The target was an RNA polymerase sigma factor 70 region 4 type 2 domain-containing protein from a Bacillota bacterium, and the sequence used may be a single domain of it.

Target sequence: MKVLKHIKKYVEGELFNYPIYKEALLQIKENTFLQQSANNLVPATKDKVPHPFLDRSTIRMEASISAIEDVLSILPEKYRRLIELRYFRSYKVGQVVDELDICVRNFFNYRDEAISFFAVRFGLI

The site lay on the target's helices and mixed nonpolar side chains with charged ones of both signs. The binder was a nanobody (VHH) of 114 residues.

Starting nanobody: QVQLVESGGGLVQAEGSLRLSCLVSGDDFSISILGWYRQAPGKQREFVARIDINEALKYADSVRGRFTISKDNSKKTLYLQMGSLQPEDTAVYYCRLLGRGDYWGQGTQVTVSS

Structure prediction before any mutation:
């Protein structure tokens, strides 16, 4: 399945942001939980702890992380390793091809195939 | 499943040092947020240090400058070098891996005597 260039760029942006989003959400959740415990301002009720932040950026980050992790759980290992090195670890293409023992053409073919899985999960195709 | 096994805890005198290790089995080590937390008796579990996926380091203010977090991806091992230990560092120390799942070790006791 061929993916349009602007869809590829969007998916790549989300993949590059994945580690940043994970870190940001962890910090938000930990800060809210600690403040809730220290302040004890919420009444002792059976209601669940207030959500850390209900803004649109938090919701969007959570959706992106969930979608990416869904795809990672079903990707073949070679595609998953490529995504991890290139986007999560920020290896340059030359470093990825050396690490995976593949050629540059196969890197781009495998990259495009992997991106199509993400594009489908994101609802872009 | 991911399993985490801490080691290296024990009894040490104030101003002493310890090195904790956390051996991780299973997938995800190199793409997970890895961290150390601790819980003193009668207190809530608190953050100590973490390595983010991009390998940026973060420390709680109470340990900054005294503790060093590090990892070895090939050995799937997370470390915490603890220096200038004080009695208030006494706690059970927990290793945490946040990857596609959120996993905790069983903890290792660190006791710092006066």
């Amino acid at each position: 399945m061929k993916v349009l260039k602007h869809i590829k760029k969007y998916v790549e942006g989300e993949l590059f942001n994945y580690p940043i989003y994970k870190e940001a959400l962890l910090q938000i959740k930990e800060n809210t939980f600690l403040q809730q415990s220290a302040n004890n301002l919420v009444p002792a009720t059976k209601d669940k702890v207030p959500h850390p932040f209900l803004d649109r950026s938090t919701i969007r980050m959570e959706a992106s992380i969930s979608a990416i992790e869904d795809v990672l759980s079903i990707l073949p290992e070679k595609y998953r390793r490529l995504i991890e090195l290139r986007y999560f670890r920020s290896y340059k293409v030359g470093q990825v091809v050396d690490e995976l023992d593949i050629c540059v053409r196969n890197f781009f073919n495998y990259r495009d195939e992997a991106i199509s899985f993400f594009a489908v999960r994101f609802g872009l195709i | 499943q991911v399993q985490l096994v801490e080691s290296g805890g024990g009894l040490v005198q104030a101003e002493g040092s310890l090195r904790l290790s956390c051996l991780v089995s299973g997938d995800d080590f190199s793409i997970s947020i890895l961290g150390w937390y601790r819980q003193a008796p009668g207190k809530q579990r608190e953050f100590v240090a973490r390595i983010d996926i991009n390998e940026a380091l973060k420390y709680a203010d109470s340990v900054r400058g005294r503790f060093t977090i590090s990892k070895d991806n090939s050995k799937k091992t997370l470390y915490l070098q603890m220096g200038s230990l004080q009695p208030e560092d006494t706690a059970v120390y927990y290793c945490r891996l946040l990857g596609r799942g959120d996993y905790w070790g069983q903890g290792t006791q660190v006791t710092v005597s006066s």

Residues are numbered sequentially along each chain, not by an antibody scheme. At the start, the nanobody's CDR1 and CDR2 loops met target residues including Y18, P19, K22, L26 and F88, while CDR3 reached the target's K22, L26 and E30. Each trial made one change to the best design so far, called the template. All structures and binding effects described here were computed, and none was measured.

## Trial 1: I53N

The first change put asparagine in place of CDR2's I53, which rested against the target's Y18, P19, K22 and F88. The variant ranked far worse than the starting design. It could not be placed reliably on the target, so there were no new contacts to read. A polar amide was probably a poor match for this largely nonpolar patch.

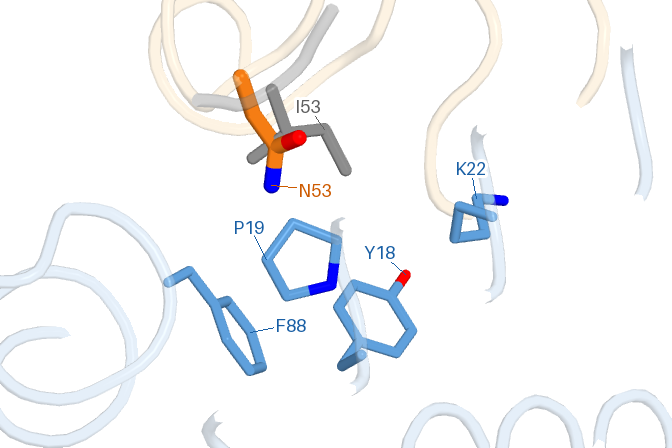
I53N laid onto the template's pose, with the old side chain in gray, the new one in orange, and target residues Y18, P19, K22 and F88 in blue. The close-ups each come from a single predicted structure, whose polar contacts are dashed; the text follows the consensus of the predictions, so the two can differ.

## Trial 2: R96K

R96 in CDR3, which formed a salt bridge with the target's E30, became lysine. The modelled interaction got weaker. K96 lost the bridge and only grazed the target's L26, although the binder's L98 gained contact with target K22. Positive charge alone was apparently insufficient without arginine's longer reach and broad guanidinium group.

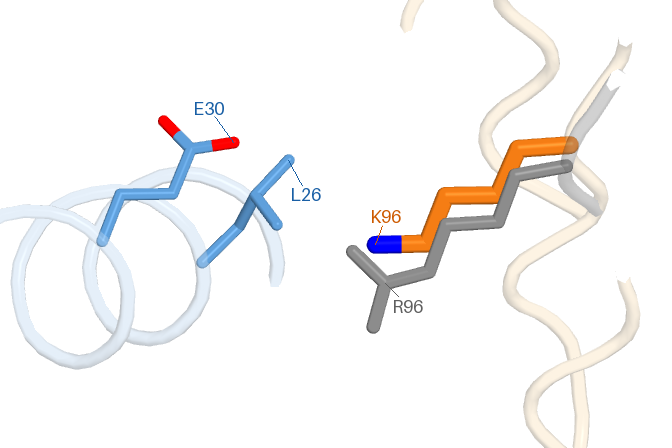
R96K with target residues L26 and E30.

## Trial 3: N54Q

N54 in CDR2 just brushed the target's P19, and the change to glutamine lengthened it by one methylene group. This design was predicted to bind more tightly and became the template. Q54 settled against P19, and elsewhere the binder's R50 gained a salt bridge with target E30. The extra length likely let the side chain lie against the proline ring.

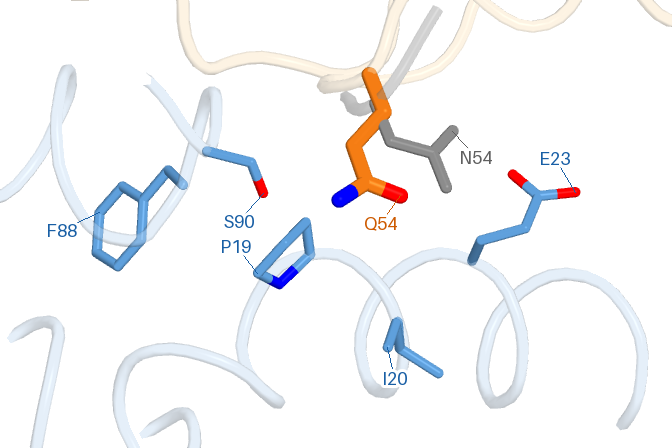
N54Q with target residues P19, I20, E23, F88 and S90.

## Trial 4: I53V

In the new template, the binder's I53 touched target Y18, P19 and K22. It was shortened to valine. The modelled interface improved, and V53 was carried forward with Q54.

Valine kept those contacts and added target F88. The binder's E55 now lay against target R89, its L98 met target K29, and its R100 hydrogen-bonded to target S73, while R50 lost its bridge. A smaller side chain that remained nonpolar and beta-branched may have let the loops seat more snugly.

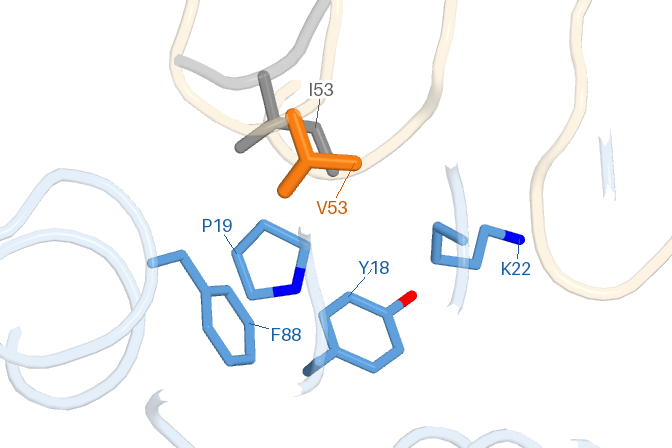
I53V among target residues Y18, P19, K22 and F88.

## Trial 5: G99R

Arginine replaced G99, a CDR3 residue whose backbone hydrogen-bonded to the target's K22. The result was expected to be a much weaker binder.

R99 kept the backbone bond and formed a salt bridge with target E69, but it also came near the positive charge of target R80. The binder's V53 lost contact with target Y18 and K22, and its L98 with target K29. Adding a side chain here probably cost the loop room or backbone freedom, and charge repulsion may have added to the penalty.

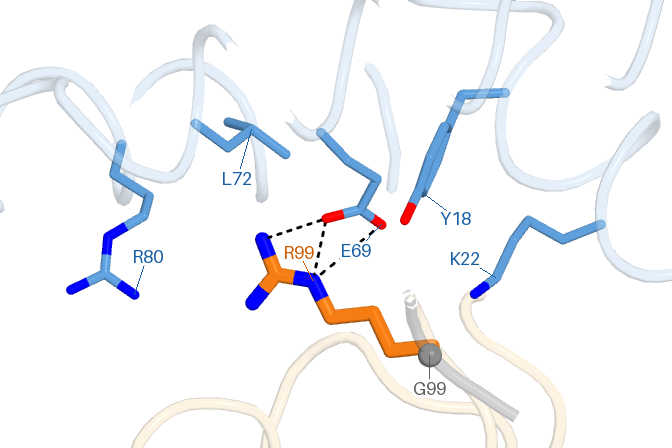
G99R with target residues Y18, K22, E69, L72 and R80.

## Trial 6: D102W

D102 in CDR3 made a salt bridge with the target's K29 and was changed to tryptophan. The modelled interface deteriorated sharply. W102 lay against target L26 and K29, but the bridge was gone, as were the contacts of binder V53 with target K22 and binder L98 with target K29. The added nonpolar surface seemingly could not repay the loss of the charge pair.

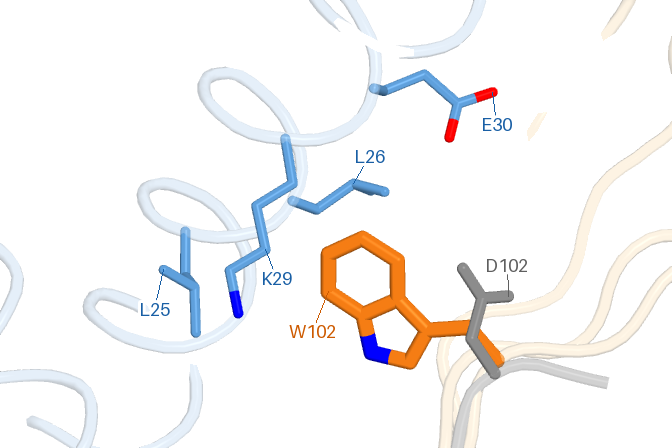
D102W beside target residues L25, L26, K29 and E30.

## Trial 7: L98Q

Glutamine was tried at L98 in CDR3, where leucine leaned on the target's L26 and K29 and made a backbone hydrogen bond to its K22. Predicted binding became much weaker.

Q98 kept only the L26 contact. The binder's D102 lost its salt bridge, and its V53 came away from target Y18 and K22. Leucine likely suited the nonpolar surface formed by L26 and the hydrocarbon stem of K29, where an amide would shed water for little return.

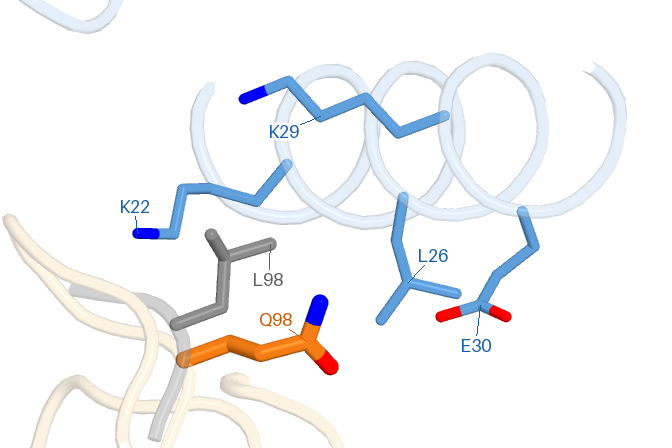
L98Q with target residues K22, L26, K29 and E30.

## Trial 8: D102G

Changing the binder's D102 to glycine removed the side chain that paired with target K29. The design ranked far below the template. G102 made no lasting contact, and although binder R50 regained its bridge to target E30, V53 and E55 in CDR2 both lost packing. Since a bulky residue and a tiny one had both fared badly, the missing carboxylate was the likeliest common cause.

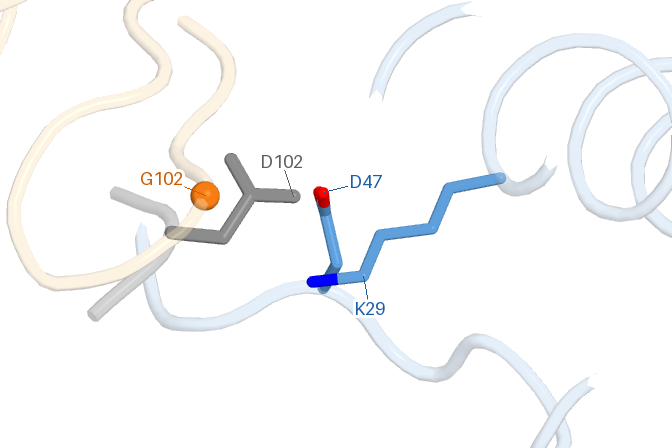
D102G with target residues K29 and D47.

## Trial 9: S30A

S30 in CDR1, hydrogen-bonded to the target's E84, became alanine. The modelled interaction got much weaker. A30 had no stable partner. Binder R50 bridged to target E30, but binder V53 lost target Y18 and K22, and binder L98 lost target K29. The serine hydroxyl may have helped hold CDR1 in a position that supported the other loops.

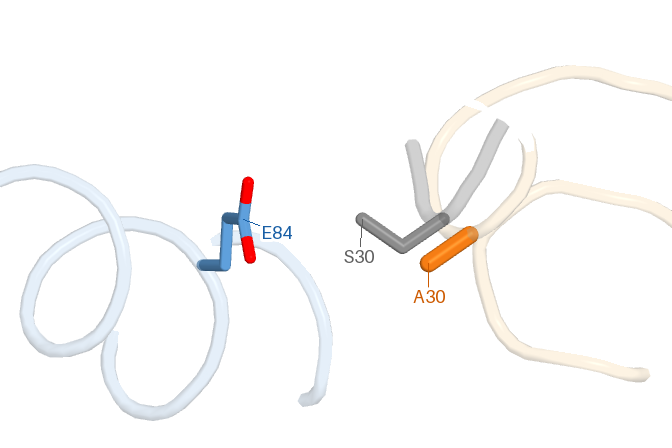
S30A beside target residue E84.

## Trial 10: I31H

The neighboring CDR1 residue, I31, sat against the target's E84 and F88 and was exchanged for histidine. This variant was predicted to bind far more weakly.

H31 touched target R80, E84 and F88, hydrogen-bonded to E84, and made a backbone hydrogen bond to target K22. Framework residue R45 also met target F33. However, the binder lost the S30 bond to E84, the V53 contact with F88 and the E55 packing against target R89. The polar ring perhaps competed with S30 and unsettled CDR2, outweighing its new contacts.

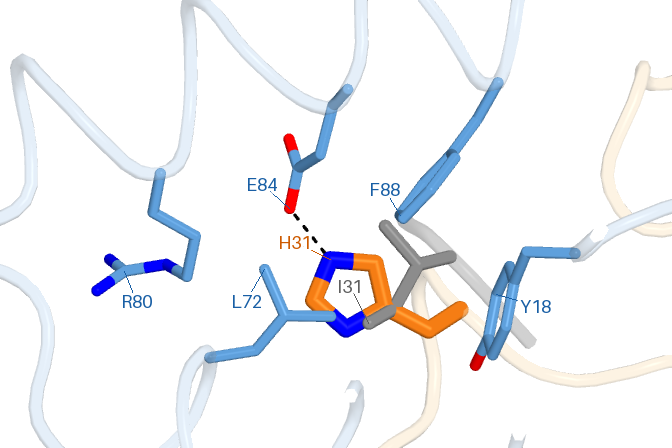
I31H among target residues Y18, L72, R80, E84 and F88.

## Trial 11: V53L

Leucine replaced the binder's V53, which contacted target Y18, P19, K22 and F88. The modelled interface deteriorated greatly.

L53 kept all of these but F88. Binder I31 also lost F88, and binder E55 and L98 lost packing, though the bridge from binder R50 to target E30 returned. Leucine is larger than valine and branches farther from the backbone than valine or isoleucine, so shape appeared to matter here as well as nonpolar character.

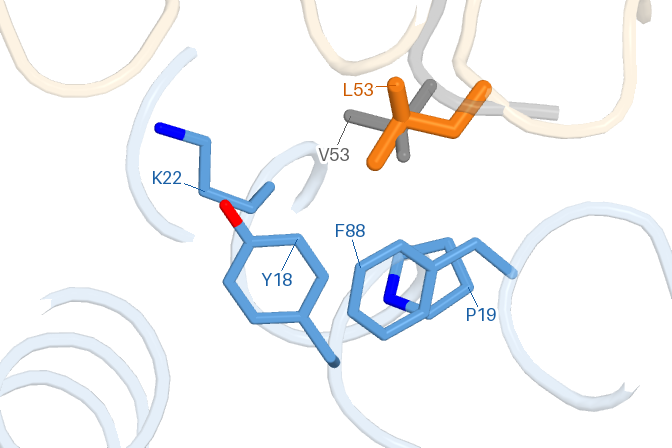
V53L with target residues Y18, P19, K22 and F88.

## Trial 12: I31T

The binder's I31, still against target E84 and F88, was changed to threonine, which is smaller and carries a hydroxyl. The variant ranked far worse.

T31 retained both contacts and hydrogen-bonded to target R80. Binder R45 met target F33, while binder L98 lost target K29. These contacts did not readily explain so large a drop, though this result and the histidine one suggested that polar groups were costly here.

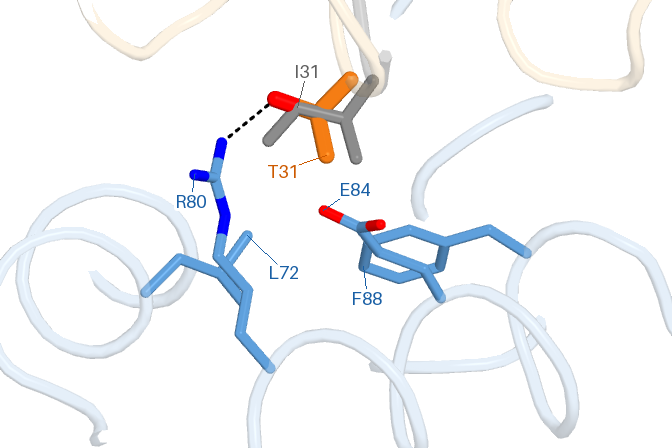
I31T with target residues L72, R80, E84 and F88.

## Trial 13: I31P

Proline was next substituted for the binder's I31, beside target E84 and F88. The design was expected to be a stronger binder, and P31 joined V53 and Q54 in the template.

P31 kept F88 and traded E84 for the target's Y18 and L72, while binder L98 gained packing against target K22. The compact ring probably suited these nonpolar neighbors, and its restricted backbone may also have steadied CDR1.

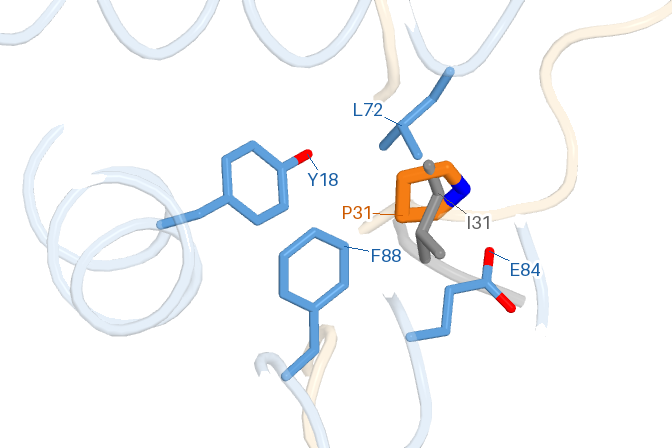
I31P among target residues Y18, L72, E84 and F88.

## Trial 14: D102W

Tryptophan was tried again at the binder's D102, which in the P31 template both lay against target K29 and formed a salt bridge with it. Once more the modelled interaction became far weaker.

W102 touched target L26, K29 and V49, and the nanobody shifted on the target. Binder R96 lost its bridge to target E30, and binder L98 lost K29. Beyond removing a charge pair, the bulky ring seemed to displace nearby CDR3 contacts.

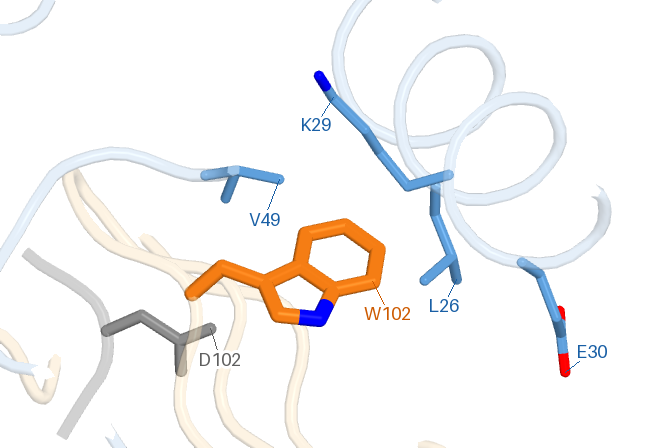
D102W with target residues L26, K29, E30 and V49.

## Trial 15: D102N

The binder's D102, paired with target K29, was changed to asparagine, which has nearly the same shape but no charge. The variant was predicted to bind much more weakly. No dependable binding arrangement emerged, so its contacts could not be compared. Taken with tryptophan and glycine, the result pointed to negative charge as the feature that mattered.

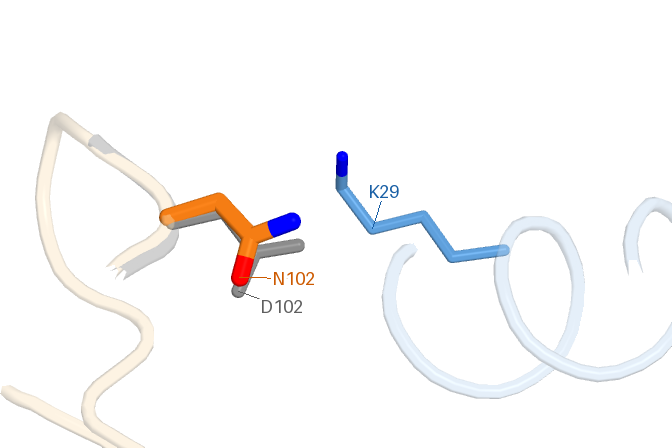
D102N laid onto the template's pose, with target residue K29.

## Trial 16: G99E

Glutamate took the place of the binder's G99, whose backbone bonded to target K22. The design ranked far worse than the template. E99 preserved that bond, and the contacts offered no explanation. Because side chains of both charges had done poorly, the loop plausibly depended on glycine's small size or flexibility.

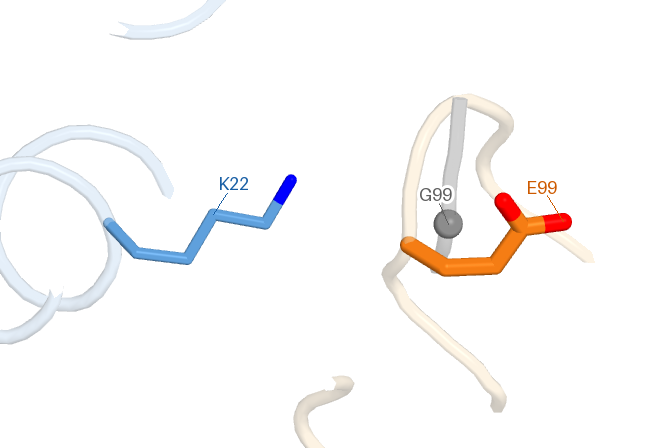
G99E beside target residue K22.

## Trial 17: Q54M

Q54 in CDR2 rested on target P19 and, in this template, hydrogen-bonded to the backbone of target F88. It was changed to methionine. Predicted binding was essentially unchanged, and the template kept glutamine. M54 held the P19 contact without the hydrogen bond, suggesting that enough length to reach the proline mattered more than the amide.

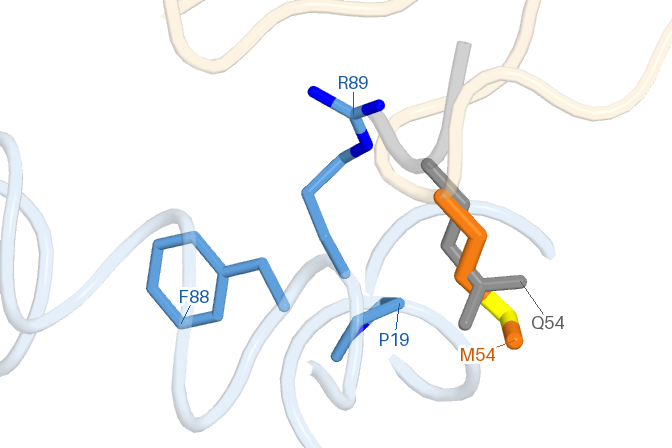
Q54M with target residues P19, F88 and R89.

## The resulting design and the target's preferences

The best design came from trial 13 and carried I31P, I53V and N54Q. It ranked far better than the starting nanobody, and its interface was predicted with confidence.

Final nanobody: QVQLVESGGGLVQAEGSLRLSCLVSGDDFSPSILGWYRQAPGKQREFVARIDVQEALKYADSVRGRFTISKDNSKKTLYLQMGSLQPEDTAVYYCRLLGRGDYWGQGTQVTVSS

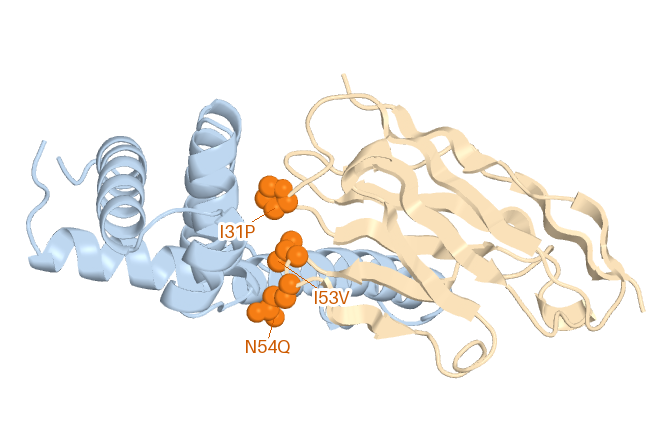
The whole final complex, with the target in pale blue, the binder in pale orange and the side chains that differ from the start as orange spheres.

The predictions favored closely fitted nonpolar contacts. On the binder, this meant proline at 31 against target Y18, L72 and F88, valine at 53 against target Y18, P19 and K22, and leucine at 98 across target K22, L26 and K29. At binder position 54, glutamine and methionine served about equally well in reaching target P19.

They also favored specific polar pairs: binder R96 with target E30, binder D102 with target K29, and, in the template where it was tested, binder S30 with target E84. Glycine was preferred at binder position 99, where the backbone bonded to target K22. The binder's R50, E55 and R100 formed further salt bridges with target E23, R89 and D70, respectively, but no trial tested their worth.

The predictions argued against polar side chains at binder positions 31, 53 and 98, leucine at 53, long charged residues at 99, lysine at 96, and removal of the hydroxyl at 30 or the negative charge at 102. Above all, they favored modest refinements of fit over new contacts gained at the expense of the surrounding interface.